# A minibinder and its interface with a DUF1499 domain-containing protein

The starting design was a helical minibinder of 79 residues, set against a DUF1499 domain-containing protein from a Euryarchaeota archaeon.

Target sequence, possibly one domain of the protein: MIGPNSYRSDNLTELRINSSLEEVMAEVGIWLDSQSGTDVIGEWPGQTHSVFRTLMFRFPDDFVVRGFCDNGDTVLHIYSKSRLGVSDLGVNKARVLSFNDYMSNIEMATSECT

Starting binder sequence: DFYYDVLKKEAKKLGISEKDFFNFIQAMDNKAYELGASEAEAKKLKKVLASKFKSILKSTPNVDEAFKKIKDEVFKEVL

Three binder helices gathered around the target segment from Thr54 to Phe59, enclosing Met56 and Phe57 with mostly hydrophobic side chains. On the second helix, binder Asp29 hydrogen-bonded to target Thr54 and to the backbone of Leu55, Met56 and Phe57. That helix also reached a second target patch, around Val86 and Val91.

All structures and outcomes described here were computed predictions, and none was tested by experiment. Each variant was made from the best design so far, called the reference, and compared with it.

## Around target Met56 and Phe57

The first variant changed binder Asp1 to Ser, Tyr33 to Leu and Ala42 to Leu. Asp1 had grazed target Phe57 and Tyr33 target Leu55, while Ala42 rested on target Leu55 and Met56. Set against the reference, the variant was predicted to bind less well. It yielded no reliable bound arrangement, so crowding at position 42 was only one possible cause.

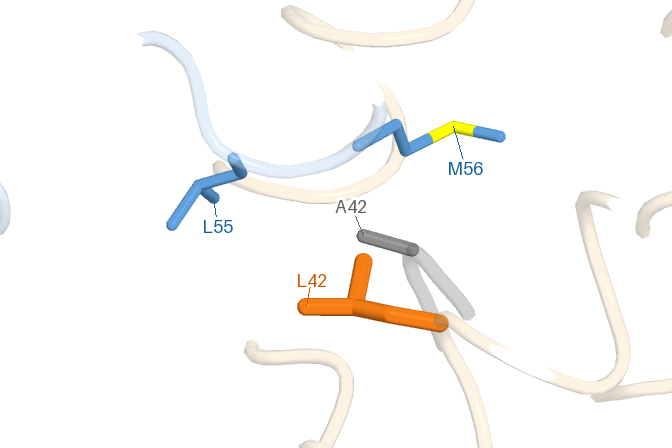
Binder Ala42 to Leu beside target Leu55 and Met56, with the old side chain gray, the new one orange and target residues blue. Throughout, dashed lines are the polar contacts of just the one model drawn; the text counts only contacts that most of the models share.

Next came Asp1 to Tyr, Tyr4 to Asp and Ala32 to Glu. Besides the faint Asp1 contact, Tyr4 had lain against target Phe57 and Phe59, and Ala32 against target Met56. With these replacements, binding was expected to weaken. The binder's placement became uncertain, perhaps because two carboxylates now faced a nonpolar surface.

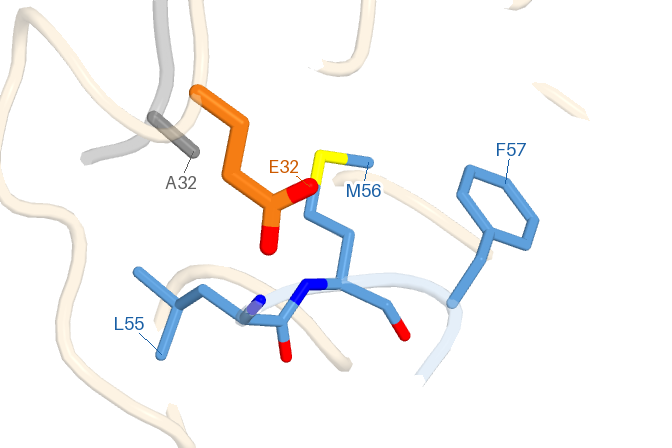
Binder Ala32 to Glu, overlaid on the reference pose near target Leu55, Met56 and Phe57.

Binder Ile25, which touched target Phe57 and Phe59, was changed to Leu alone. The calculation suggested better binding, and this variant became the reference. Leucine met the same two rings, so the gain probably came from shape: branching farther from the backbone may fit them better, and it generally suits a helix.

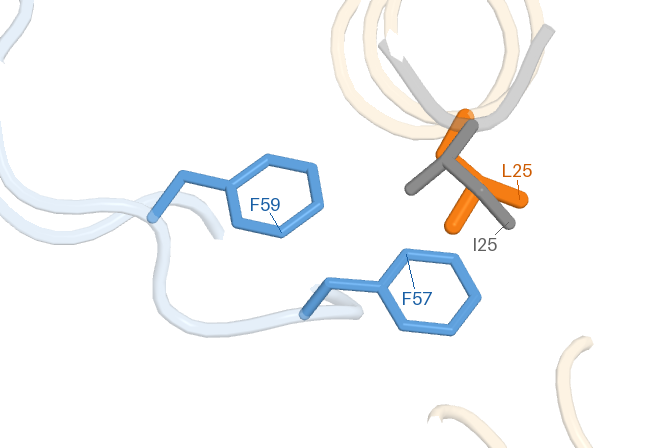
Binder Ile25 to Leu beside target Phe57 and Phe59.

On the binder's third helix, Ala42 to Ser was paired with Leu45 to Gln. Both old residues had touched target Met56, and Ala42 also target Leu55. Predicted engagement faded sharply, leaving no dependable pose. Polar groups likely made poor partners for these greasy side chains.

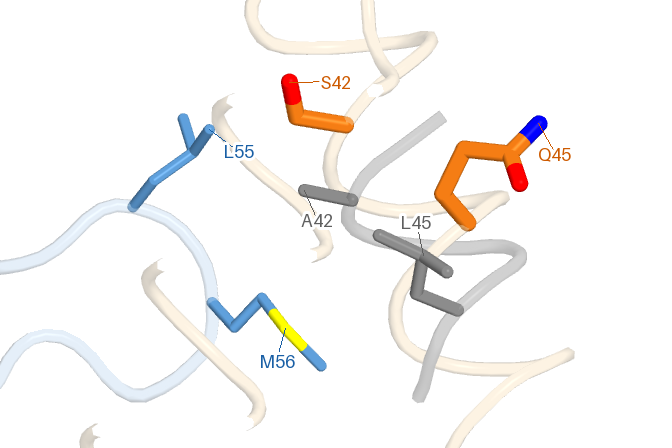
Binder Ala42 to Ser and Leu45 to Gln, overlaid on the reference pose near target Leu55 and Met56.

Another variant combined Gln26 to Glu, Met28 to Phe and Ala42 to Ile. Gln26 had contacted target Leu89, Met28 target Met56, and Ala42 target Leu55 and Met56. Grafting these onto the reference greatly loosened its modelled grip. No trustworthy complex emerged, and added bulk around target Met56 could not be separated from the new charge as a cause.

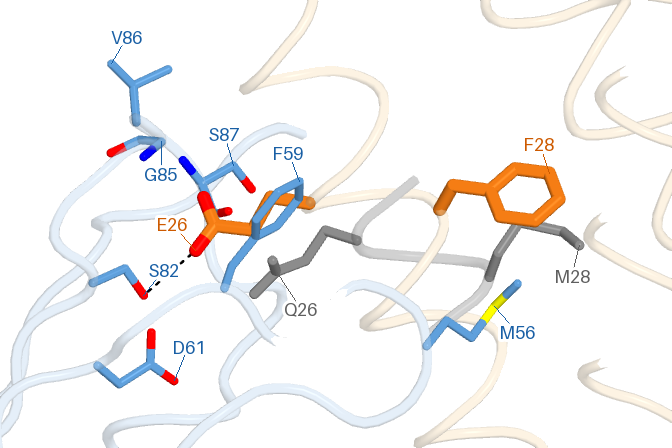
Binder Gln26 to Glu and Met28 to Phe among target residues including Met56, Phe59, Asp61 and Ser87.

## Along the binder's second helix

Asn23 to Val was tried with Gln26 to Lys. Asn23 had only skimmed target Val86, Ser87 and Leu89, while Gln26 leaned on target Leu89. Predicted binding was superior to that of the reference, and both replacements were kept. Val23 settled on target Val86, and Lys26 reached target Phe59 and hydrogen-bonded to the backbone of target Ser87. Either could have secured this target loop more firmly.

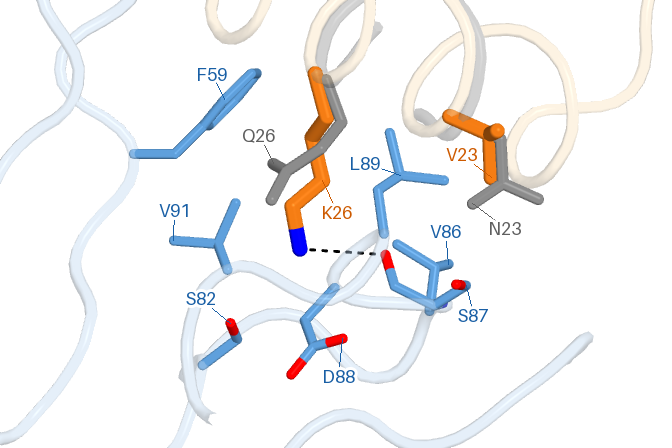
Binder Gln26 to Lys and Asn23 to Val near target Phe59, Val86, Ser87 and Leu89.

Binder Asn30, in light contact with target Asp88, Leu89 and Val91, was changed to Phe. Once this was applied, binding was expected to weaken. The ring did lie against target Val91, so the contacts alone did not explain the loss.

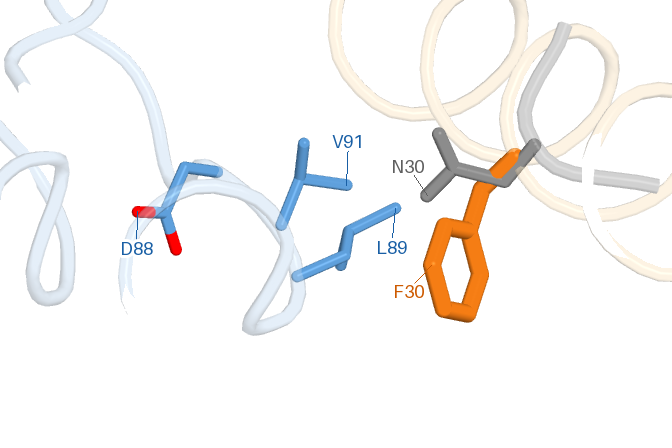
Binder Asn30 to Phe beside target Asp88, Leu89 and Val91.

Leu25 to Val altered the binder residue facing target Phe57 and Phe59. The prediction pointed to much poorer binding. Valine still touched both rings, and binder Asp29 and Asn30 gained contacts, but Lys26 lost its bond to target Ser87. A shorter, beta-branched side chain may have filled the site less well and shifted the helix.

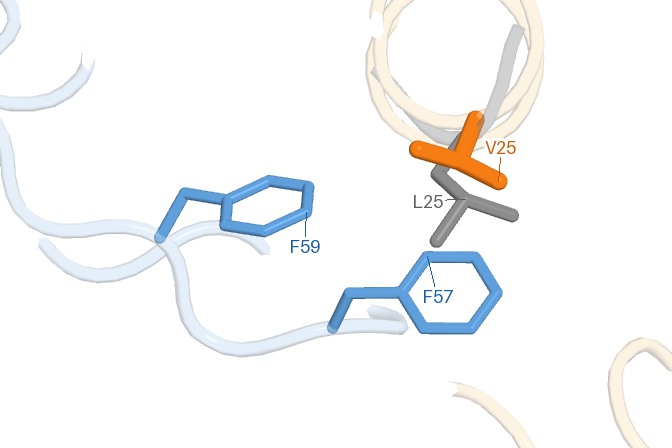
Binder Leu25 to Val beside target Phe57 and Phe59.

Asn30 to Gly removed the side chain that had brushed target Asp88, Leu89 and Val91. Engagement was predicted to fade. Glycine held no consistent contact, and binder Lys26 exchanged its bond to target Ser87 for one to Ser82. Glycine's flexibility may also have unsettled the helix.

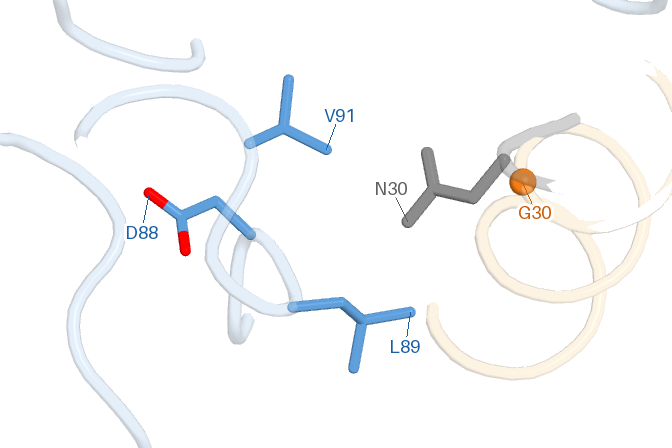
Binder Asn30 to Gly beside target Asp88, Leu89 and Val91.

Lys19 to Tyr, Lys26 to Met and Ala32 to Leu came together. Lys19 had rested on target Met1 and Ile2, Lys26 had engaged target Phe59 and Ser87, and Ala32 had touched target Met56. Adding them made the predicted grip far looser, with no clear binding geometry. Methionine could not supply lysine's hydrogen bond, and leucine may have crowded target Met56.

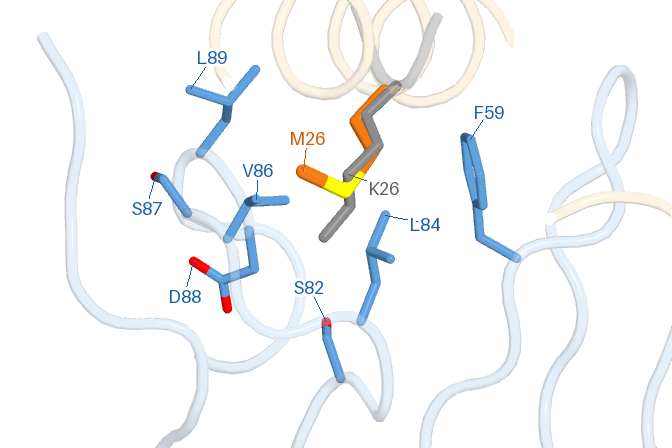
Binder Lys26 to Met near target Phe59, Ser82 and the loop around Ser87.

Phe22 to Gln was combined with Asp29 to Gln. Phe22 had covered target Leu84 and Val86, while Asp29 bonded to target Thr54 and the backbone from Leu55 to Phe57. Against the reference, computed binding was far inferior. Gln22 retained only target Leu84, and Lys26 again traded target Ser87 for Ser82. Gln29 still bonded to target Thr54 and Phe57 but no longer to Leu55 or Met56. A longer, neutral amide probably matched that backbone less well than a compact carboxylate, which can accept bonds from successive NH groups.

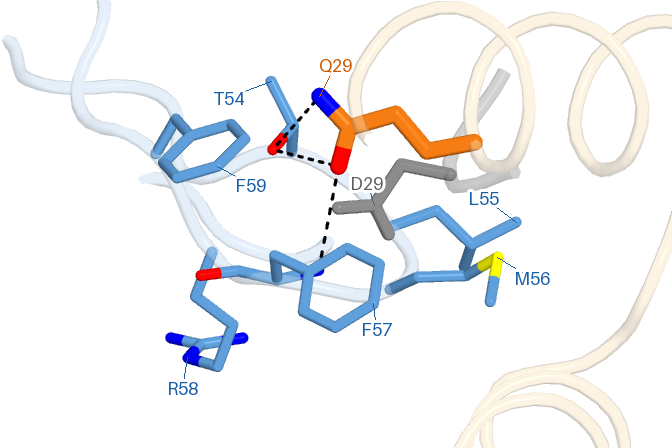
Binder Asp29 to Gln beside target Thr54 through Phe59.

## The target's amino terminus and the central contacts

Lys19 to Ser was paired with Ala27 to Leu. Lys19 had lain along target Met1 and Ile2, and Ala27 had scarcely reached target Leu89. With both applied, binding was expected to strengthen, and the variant became the reference. Ser19 hydrogen-bonded to the backbone of target Met1, which binder Val23 now also touched, and Leu27 nestled against target Leu89. The new bond, the added hydrophobic burial or both may have helped.

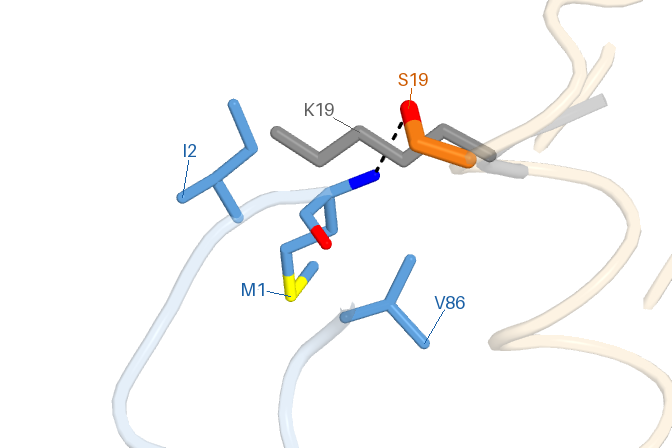
Binder Lys19 to Ser near target Met1, Ile2 and Val86.

The next variant carried Ser19 to Val, Asp29 to Arg and Lys46 to Gln. All three old residues had bonded to the target backbone: Ser19 at Met1, Asp29 from Leu55 to Phe57, and Lys46 at Met56. Modelling suggested far poorer binding and could not place the binder reliably. A long, positive arginine in aspartate's site was a plausible cause, though it was not isolated.

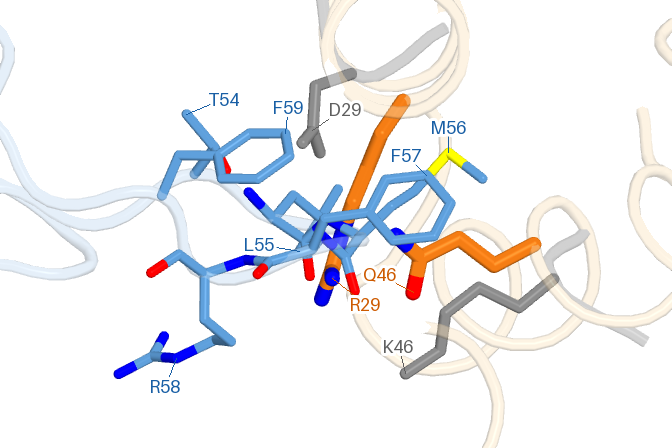
Binder Asp29 to Arg and Lys46 to Gln, overlaid on the reference pose beside target Thr54 through Phe59.

Leu25 to Ile and Ala32 to Val changed one residue touching target Phe57 and Phe59 and another touching target Met56. Predicted engagement fell steeply, and the pose was unresolved. Isoleucine had already compared unfavorably with leucine here, and a second beta-branched residue may have strained the helix or its packing further.

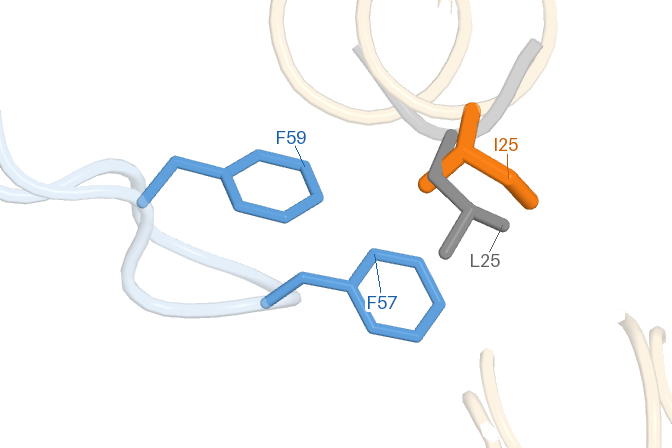
Binder Leu25 to Ile beside target Phe57 and Phe59.

Asp29 to Gln then returned alongside Asp20 to Leu. Asp20 had bonded to the backbone of target Met1, and Asp29 held its network from target Thr54 to Phe57. Placing these on the reference greatly loosened its computed grip. Leu20 made no lasting contact, Gln29 again lacked the bonds to target Leu55 and Met56, and binder Met28 came away from target Met56. The recurrence implicated position 29, although that replacement was never tried alone.

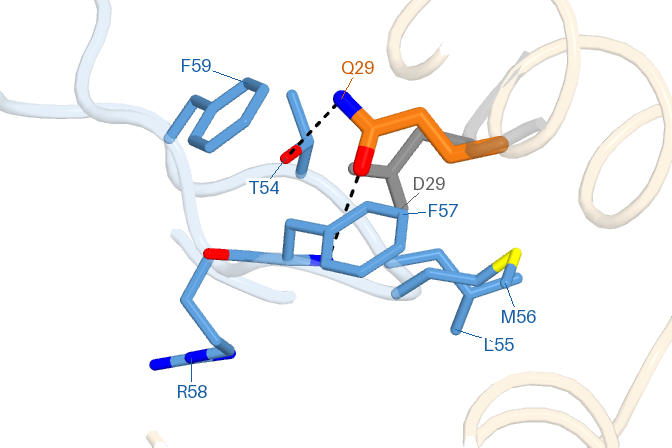
Binder Asp29 to Gln with the target segment from Thr54 to Phe59.

## The target's Leu84 to Leu89 loop and the binder's third helix

Asp20 to Asn, Phe22 to Ile and Leu27 to Tyr were made together. The old residues had respectively engaged the target at the Met1 backbone, at Leu84 and Val86, and at Leu89. Predicted binding was about the same as for the reference, which was retained. Asn20 and Tyr27 preserved the earlier contacts, while Ile22 touched target Phe59 and Val86, suggesting some tolerance along this face.

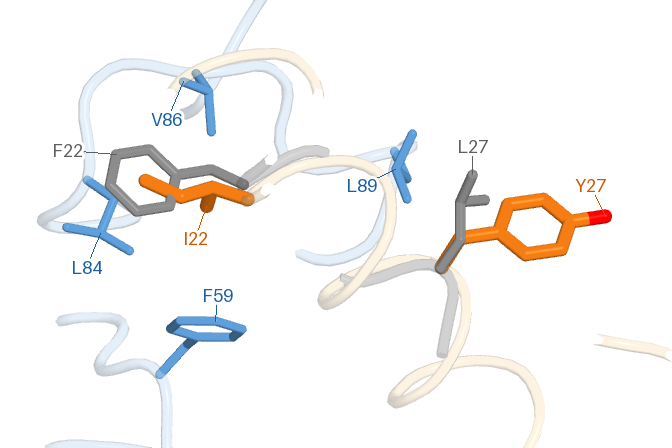
Binder Phe22 to Ile and Leu27 to Tyr near target Phe59, Leu84, Val86 and Leu89.

Binder Lys46, which lay across target Met56 and Phe57 and bonded to the Met56 backbone, was changed to Gly. With this replacement, binding was expected to weaken. Glycine hardly reached target Met56, and binder Tyr3 took over from Tyr4 against target Phe57. Lysine had probably contributed through both its hydrocarbon stem and its amino group.

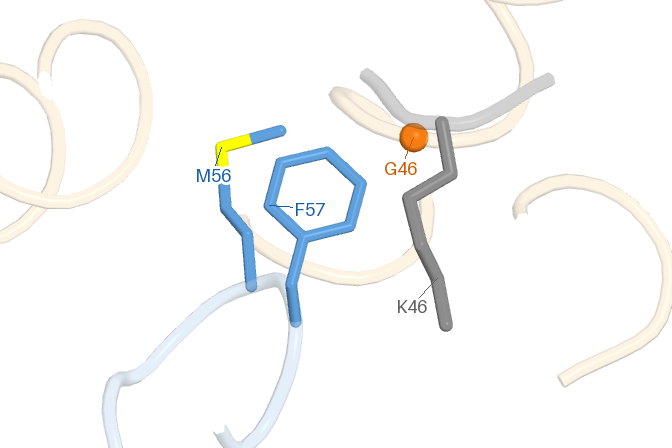
Binder Lys46 to Gly beside target Met56 and Phe57.

Ala37 to Leu, Ala42 to Phe and Leu49 to Asp followed. Ala37 had grazed target Leu55, Ala42 sat on target Leu55 and Met56, and Leu49 touched target Phe57. The calculation indicated much poorer binding and gave no convincing pose. A large ring in alanine's space or a charge beside target Phe57 could have been responsible.

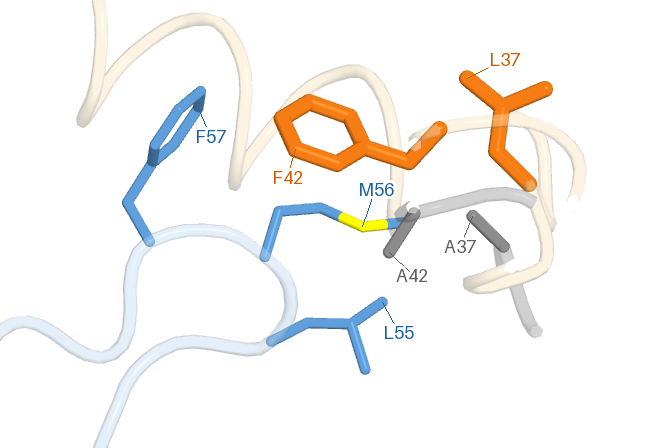
Binder Ala42 to Phe and Ala37 to Leu near target Leu55, Met56 and Phe57.

Phe22 to Lys was combined with Lys26 to Leu and Asn30 to Leu. Phe22 and Lys26 had both touched target Leu84 and Val86, with Lys26 also reaching target Phe59 and the Ser87 backbone. Asn30 had brushed target Leu89 and Val91. Engagement was predicted to intensify, and all three replacements were kept. Lys22 maintained phenylalanine's contacts, Leu26 lay against target Asp88 and Leu89, and Leu30 met target Leu89 and Val91. Binder Val23 also reached target Leu89, so hydrophobic enclosure of that residue plausibly outweighed the lost hydrogen bond.

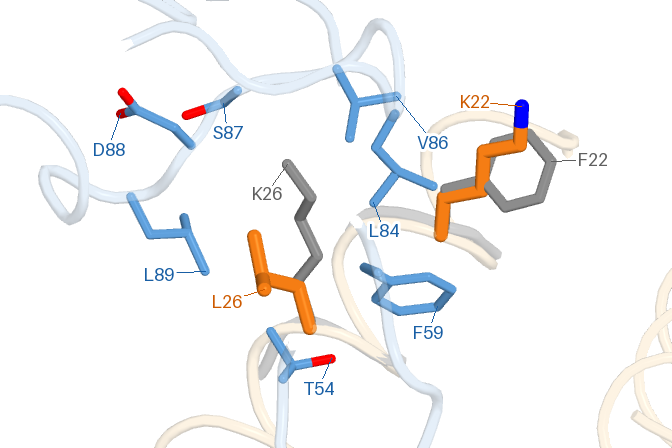
Binder Lys26 to Leu and Phe22 to Lys near target Phe59, Leu84, Val86, Asp88 and Leu89.

## The whole interface

That variant was the best overall, with a confidently modelled interface and far better predicted binding than the start. It carried Lys19 to Ser, Phe22 to Lys, Asn23 to Val, Ile25 to Leu, Gln26 to Leu, Ala27 to Leu and Asn30 to Leu.

Final binder sequence: DFYYDVLKKEAKKLGISESDFKVFLLLMDLKAYELGASEAEAKKLKKVLASKFKSILKSTPNVDEAFKKIKDEVFKEVL

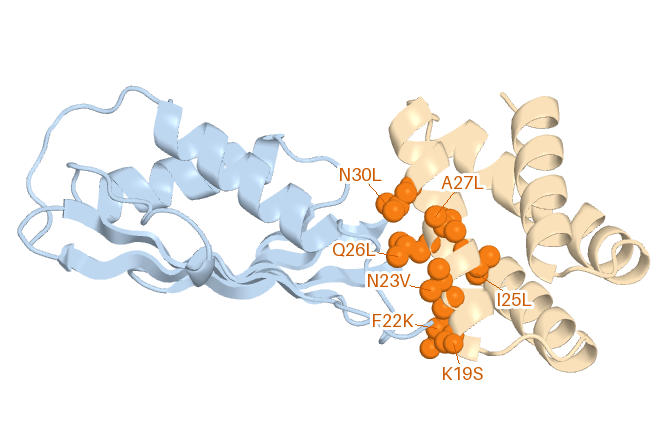
The final complex, with the target pale blue, the binder pale orange and side chains that differ from the start as orange spheres.

The predictions favored a closely fitted site around target Leu55 to Phe59. On the binder, this meant aspartate at 29 to bond the target backbone, leucine at 25 against the two aromatic rings, and lysine at 46 for both packing and a hydrogen bond. Binder Tyr4, Leu7, Met28, Leu45 and Leu49 supplied the hydrophobic lining, with small alanines at 32 and 42.

The target patch from Leu84 to Val91 appeared more accommodating. There the predictions favored binder valine at 23 and leucines at 26, 27 and 30 around target Leu89, with serine at 19 bonding to target Met1 nearby, although these were adopted only in combinations. Binder position 22 accepted several side chains with a hydrocarbon surface.

Single replacements argued against valine or isoleucine at 25, phenylalanine or glycine at 30, and glycine at 46. Combined replacements argued, less directly, against replacing Asp29, enlarging Ala32 or Ala42, or putting polar or acidic side chains into the binder's hydrophobic lining.